# Editing a minibinder against a DinB-like protein

The target was a bacterial DinB-like domain-containing protein, possibly a single domain of it.

Target sequence: MSVLQELLRFNQWANQAVLAHCRTVDPLLLDAPPPPGVYGSIRATLAHLATAEAVYVARLCDEEPQRLPSDVDLEVISASLERTGAALIELAQAIPPDQIISFNSPTFGAVSTPAWVIFAQAIAHGCAHRAQLATLFTQLGAPLPELDLWRFTGIAR

Starting minibinder, 67 residues: SSEEYKKLKEEFDYIVENIKDKEEKKKALEELAREAQKALDALPKDEVDPEIDLQLLIGMAYYEIAN

This is the structural model for those sequences.
């Protein structure tokens, strides 16, 4: 078991917890206008998070990503993150972290990078946007539960 | 792909391939990272592929500085 694999399991758990929270709140909150300084509404931020994970998986395993519009149904977001969360964990088990991944970026053309860079970005990107979601939920009076690594490991329960 | 973003990647490749002096390479990569950050800050919010790719380019620049 590697630290990278545990962080990817944390990322999956945290995304699932956010989706579970979304199901408990007034659905109108998902589309509330966002303040400046965040990606967008709660729904738009979740759709972006799901699209980004699909792109990361696509780069690791030569698949086409499923890109989600910002107004997509919550359950489509949930299904996408369920697939990509599981895929990231499986790929981290199968791909040595120092293995060079080569892919054709629509932005740059040919790109090569160590696999761990893509996995690490998925985790960091996830944390950044979940922090934005936590702020949005707090401002809307429906605060998100704490989703830190201590909670995931059970150390700070 | 945008020719602007492709030029940033080509500049990265040039620096890594051609600048041997460690301090000169670091300064060039820091400048490249700043240019890429400006491009990233200017992106419309729904441009996920260029966002991810510009973030990756910035990360590659700092990885090269560190290694």
């Amino acid at each position: 078991m590697s630290v990278l694999q545990e962080l990817l399991r944390f990322n999956q758990w945290a995304n699932q917890a956010v989706l579970a929270h979304c199901r408990t709140v007034d659905p109108l909150l998902l589309d509330a206008p966002p303040p400046p300084g965040v990606y967008g509404s709660i729904r738009a931020t979740l759709a972006h998070l799901a699209t980004a994970e699909a792109v990361y998986v696509a780069r690791l395993c030569d698949e086409e990503p499923q890109r989600l519009p910002s107004d997509v149904d919550l359950e489509v977001i949930s299904a996408s993150l369920e697939r990509t969360g599981a895929a990231l964990i499986e790929l981290a088990q199968a791909i040595p972290p120092d293995q060079i991944i080569s892919f054709n970026s629509p932005t740059f053309g040919a790109v090569s990078t160590p696999a761990w860079v893509i996995f690490a970005q998925a985790i960091a990107h996830g944390c950044a946007h979940r922090a934005q979601l936590a702020t949005l939920f707090t401002q809307l009076g429906a605060p998100l539960p704490e989703l830190d690594l201590w909670r995931f490991t059970g150390i700070a329960r | 792909s945008s020719e602007e973003y492709k030029k940033l990647k080509e500049e990265f490749d040039y620096i890594v391939e051609n600048i041997k002096d460690k301090e000169e390479k670091k300064k060039a990569l820091e400048e490249l990272a700043r240019e890429a950050q400006k491009a990233l800050d200017a992106l419309p919010k729904d441009e996920v592929d260029p966002e991810i790719d510009l973030q990756l380019l910035i990360g590659m620049a700092y990885y090269e500085i560190a290694n």

The target's site combined a helical surface bearing His48, His125 and His129, a strand-and-loop segment from Phe103 to Pro114, and a loop around Tyr39. The binder faced it mainly with helix 3.

All structures and effects on binding described here were computed, not measured. Each trial edited the best design so far, called the template, and its edits were kept only if the variant ranked better.

1. Glu51Asp ranked far worse than the starting design. In helix 3, Glu51 had hydrogen-bonded to target His48, and the variant could not be placed reliably. Aspartate keeps the charge but is one carbon shorter, which suggests that reach mattered.

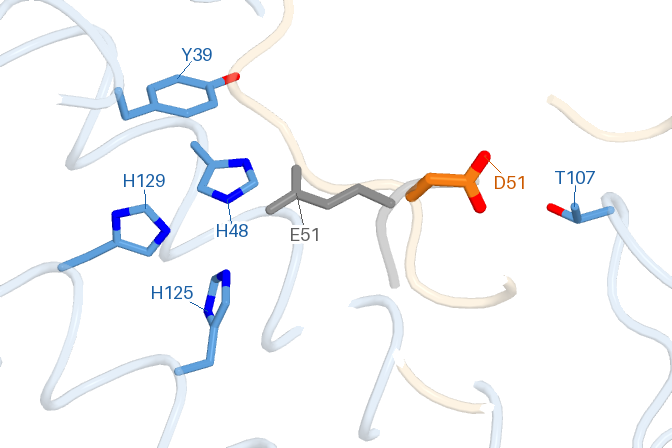
Glu51Asp overlaid on the template's pose near target His48, His125 and His129, with the old side chain gray, the new one orange and target residues blue. In every panel, a dashed line is a polar contact in that particular model; only those that persist from model to model count as bonds in the text.

2. Leu57Trp scored below the template. Leu57 in helix 3 had rested against target Phe108, and no dependable binding arrangement emerged after the edit. The larger indole ring may not have fitted there.

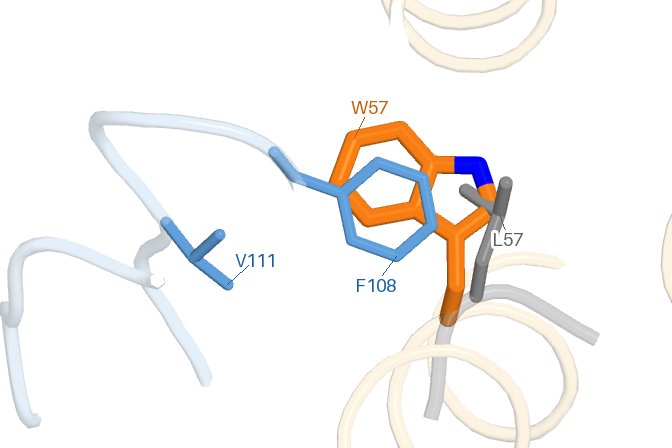
Leu57Trp beside target Phe108 and Val111.

3. Asp49Met with Gly59Met ranked better, and both helix 3 edits were kept. Position 49 gave up a salt bridge to target Arg67 but still touched target Pro106, adding contact with target Val55 and a backbone hydrogen bond to target Thr107. Met59 reached target Val117, Ala120 and Gln121, where glycine had made no lasting contact. Added nonpolar packing probably helped, though neither edit was tested alone.

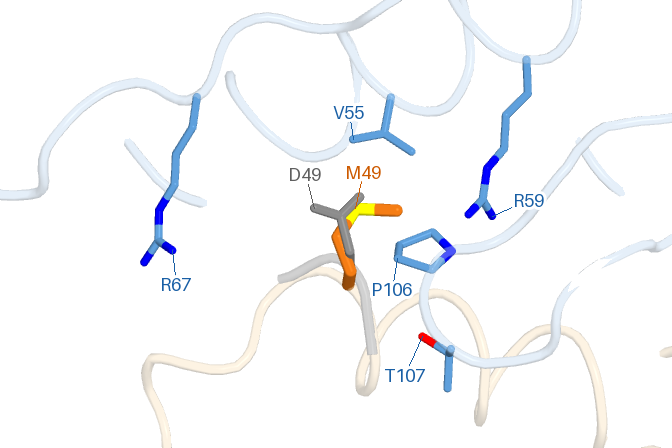
Asp49Met among target Val55, Arg67, Pro106 and Thr107.

4. Ile52Ala with Tyr63His scored far below the template. In helix 3, Ile52 had packed against target Ala52, Val55 and Tyr56, and Tyr63 against target Pro114 and Trp116. The variant's placement was uncertain. Both side chains shrank, so lost packing was a plausible cause.

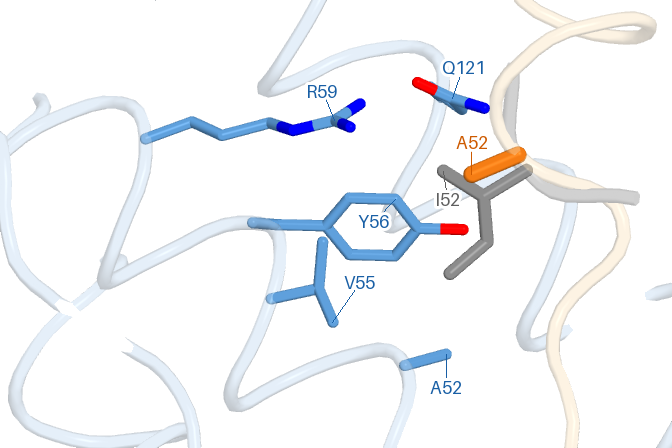
Ile52Ala overlaid on the template's pose near target Ala52, Val55 and Tyr56.

5. The pair Lys45Gln and Glu51Asn ranked far worse. Lys45, in a binder loop, had held target Val38 and Tyr39, while Glu51 had hydrogen-bonded to target His48 and His125. No convincing complex was predicted. Asparagine lacks glutamate's reach and charge, so trial 1 pointed toward that edit as the cause.

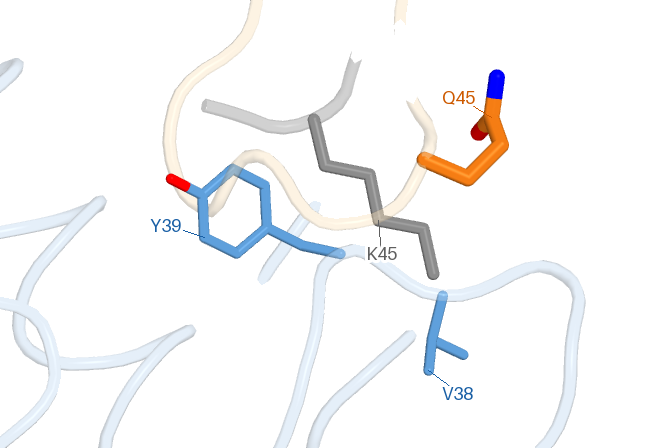
Lys45Gln overlaid on the template's pose beside target Val38 and Tyr39.

6. Met59His alone scored far below the template. Histidine lost methionine's packing on target Val117, Ala120 and Gln121, and distant hydrogen bonds from binder Lys9 and Lys45 also disappeared. This largely nonpolar patch apparently suited a flexible hydrophobic chain better than a polar ring.

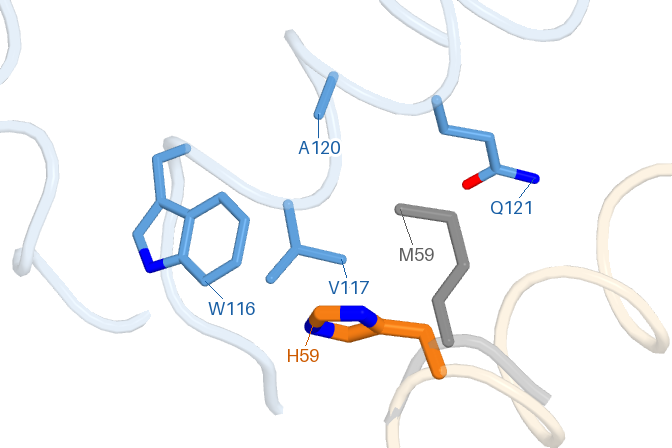
Met59His near target Val117, Ala120 and Gln121.

7. With Met49Ile and Ile52Val, the design ranked worse. Ile49 still touched target Pro106 but lost target Val55 and Thr107, while Val52 lost target Ala52 and a backbone hydrogen bond to target Gln121. New contacts from binder Val48 and Gln55 seemingly could not make up for the shorter reach at the edited positions.

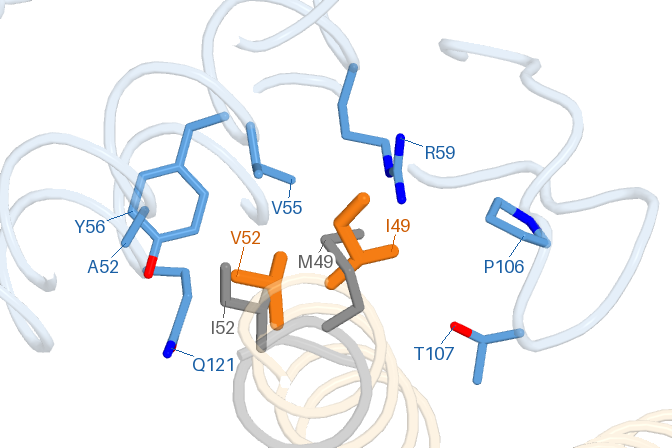
Met49Ile and Ile52Val among target Ala52, Val55, Tyr56 and Pro106.

8. Glu47Gln with Tyr63His scored above the template and replaced it. Loop position 47 had no stable target contact before or after, and His63 kept target Trp116 while losing target Pro114. These contacts did not explain the gain. Since His63 was tolerated here, Ile52Ala became the likelier culprit in trial 4.

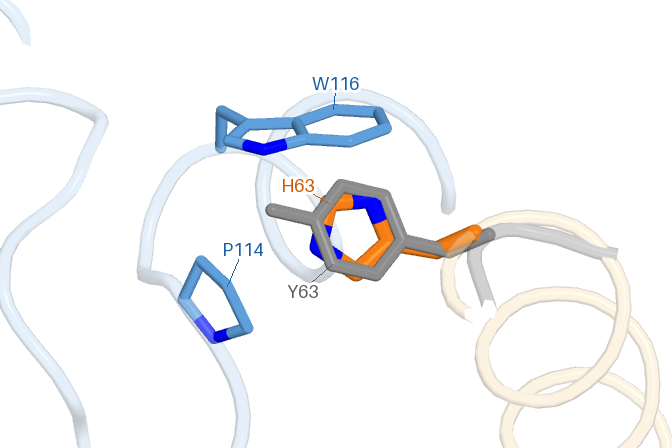
Tyr63His beside target Pro114 and Trp116.

9. Combining Lys6Trp and Leu56His gave a design that ranked far worse. Lys6 in helix 1 had only grazed target Thr107 and Phe108, whereas Leu56 in helix 3 had packed against target Phe103. The variant found no reliable placement. Burying a polar histidine may have been costly, although tryptophan's bulk could also have interfered.

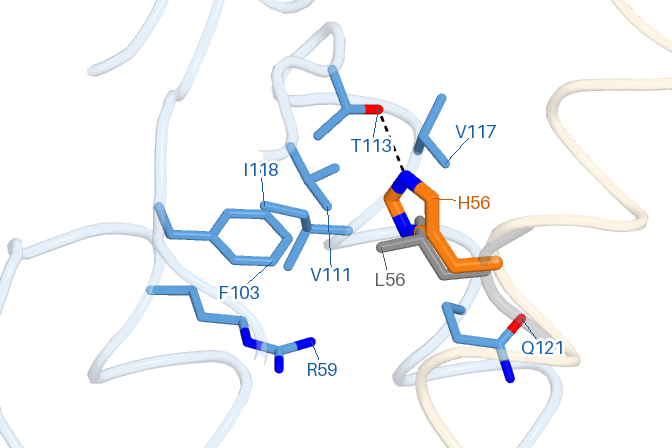
Leu56His among target Phe103, Val111, Val117 and Ile118.

10. Met59Gln with Met60Ile scored below the template. Gln59 retained target Val117 and Gln121 but lost target Ala120. Met60, also in helix 3, had lain against target Val111 and Thr113, whereas isoleucine only brushed the surface. Long, unbranched, nonpolar chains seemed to fit this stretch better.

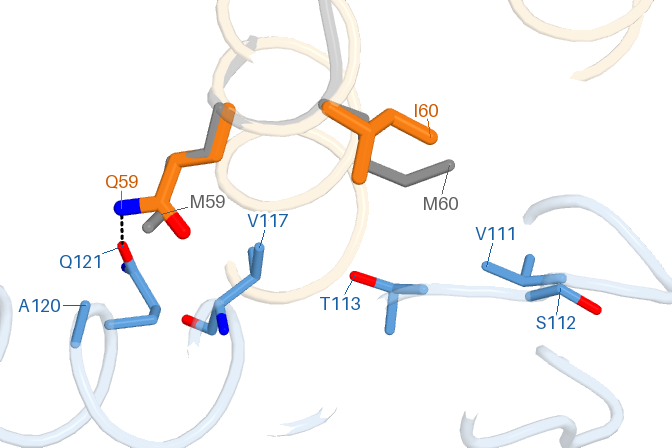
Met59Gln and Met60Ile near target Val111, Thr113, Val117 and Ala120.

11. Val48Lys and Glu51Tyr together ranked far worse. Val48 in helix 3 had touched target His48, and Glu51 had hydrogen-bonded to all three of the site's histidines. The modelled complex became uncertain, perhaps because a bulky ring replaced the carboxylate while a positive charge arrived nearby.

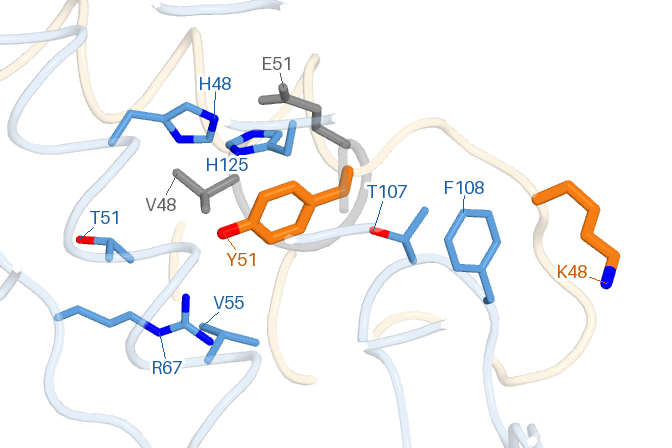
Val48Lys and Glu51Tyr near target His48, Thr51 and His125.

12. Glu51Tyr with Met59Ala ranked worse. Tyr51 lay against target His48 and hydrogen-bonded only to target His129, while Ala59 scarcely reached the patch that methionine had covered. Either loss could have explained the decline. A single hydroxyl probably could not replace a carboxylate among several histidines.

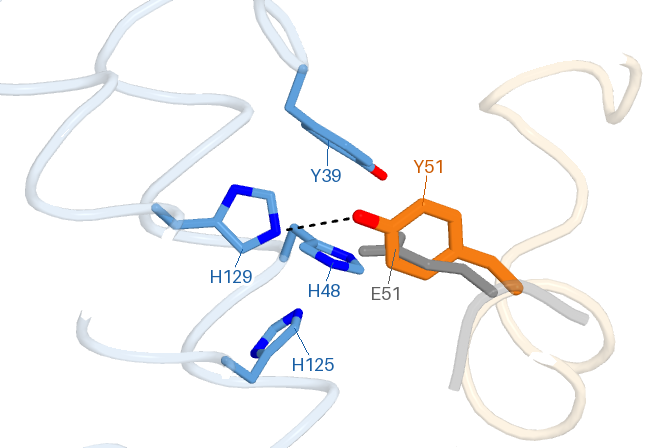
Glu51Tyr among target Tyr39, His48, His125 and His129.

13. The variant carrying Lys45Ile and Met49Val scored far below the template. Lys45 had contacted target Val38 and Tyr39, and Met49 target Val55, Pro106 and Thr107. No trustworthy arrangement remained. Both replacements branch close to the backbone, which may have limited their reach and flexibility.

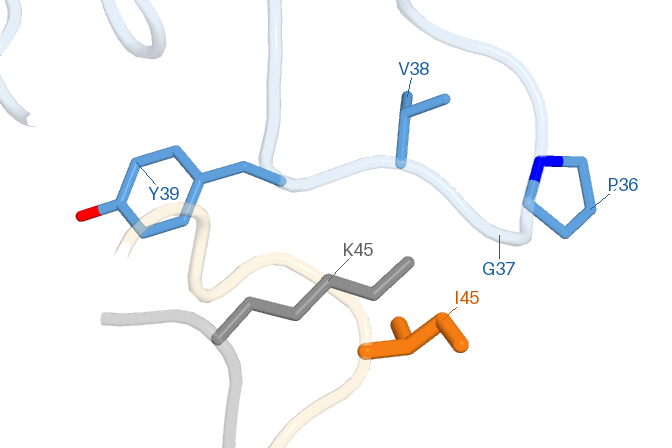
Lys45Ile overlaid on the template's pose beside target Pro36 through Tyr39.

14. Arg34Gln with Lys45Gln ranked better and became the template. Position 34, in helix 2, made no lasting target contact in either form. Gln45 packed against target Tyr39 and hydrogen-bonded to the backbone of target Pro35 and Val38, while binder Asp46 gained a backbone-to-backbone bond with target Tyr39. An amide suits exposed loop backbone and may explain the gain, although Arg34Gln could have contributed. The result also cast further suspicion on Glu51Asn in trial 5.

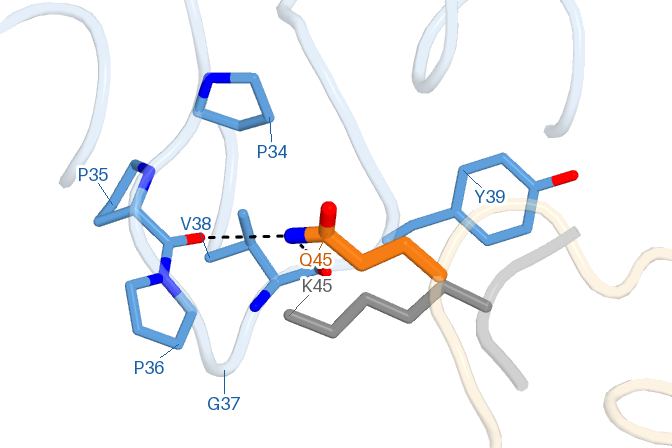
Lys45Gln along target Pro34 through Tyr39.

15. Asp46Gly scored above the template and was kept. In the binder's loop, Gly46 preserved the backbone pairing with target Tyr39 and added another hydrogen bond from its backbone to that residue. Glycine's conformational freedom may have let the two loops settle together.

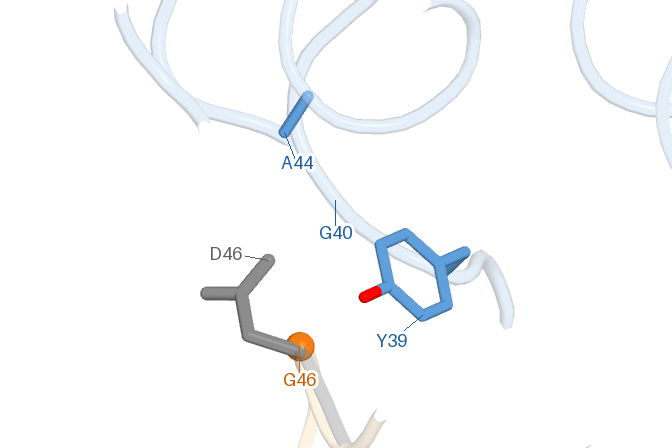
Asp46Gly near target Tyr39, Gly40 and Ala44.

16. Ser1Asp with Ile52Val ranked far worse. The binder's first residue had no stable target contact either way. Val52 touched target Tyr56 in place of target His48, Ala52 and Val55, and binder Gln45 and Gly46 lost some of their hydrogen bonding to the target loop. Together with trials 4 and 7, this suggested that isoleucine's full size mattered, although position 52 was never edited alone.

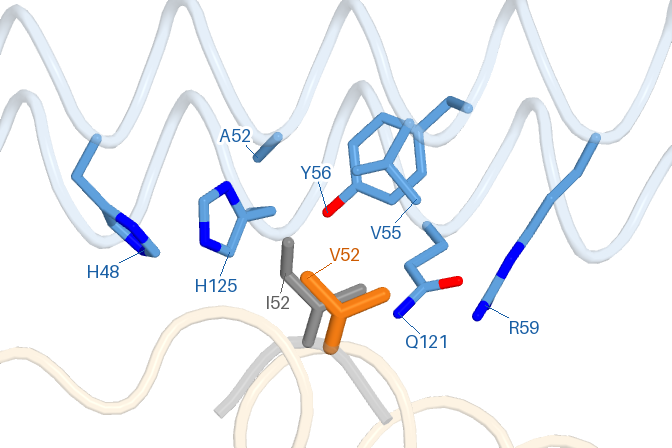
Ile52Val among target His48, Ala52, Val55 and Tyr56.

The best design came from trial 15 and carried Arg34Gln, Lys45Gln, Asp46Gly, Glu47Gln, Asp49Met, Gly59Met and Tyr63His. It ranked far better than the start, and its interface was predicted with confidence.

Final sequence: SSEEYKKLKEEFDYIVENIKDKEEKKKALEELAQEAQKALDALPQGQVMPEIDLQLLIMMAYHEIAN

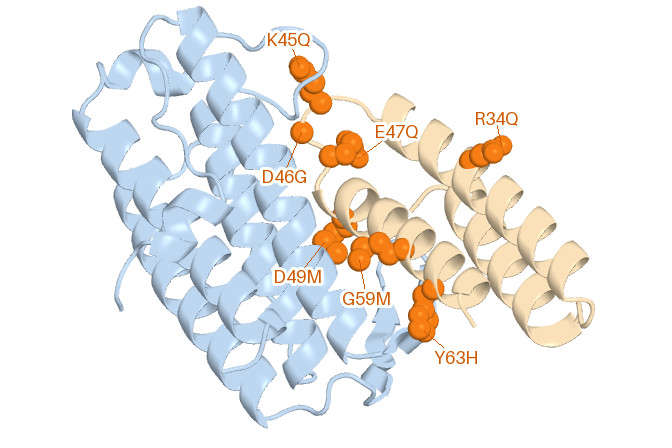
The final complex, with the target pale blue, the binder pale orange and side chains that differ from the start as orange spheres.

For this target, the predictions favored a binder whose helix 3 placed glutamate at position 51 among the target histidines, with nonpolar side chains around it: methionine at 49, 59 and 60, isoleucine at 52, and leucine at 56 and 57. They also favored glutamine at 45 and glycine at 46 against the target's Tyr39 loop. Several of these preferences rested on paired edits. Binder Asp53 formed a salt bridge to target Arg59, and binder Tyr5, Lys9 and Leu54 packed around target Phe108, but none of these was varied.

The changes predicted to be worth avoiding were shortening or replacing Glu51, putting tryptophan at 57, and using a polar or small residue at 59. Paired edits also argued, less firmly, against shrinking Ile52, placing histidine at 56, and using side chains branched near the backbone at 45, 49 or 60.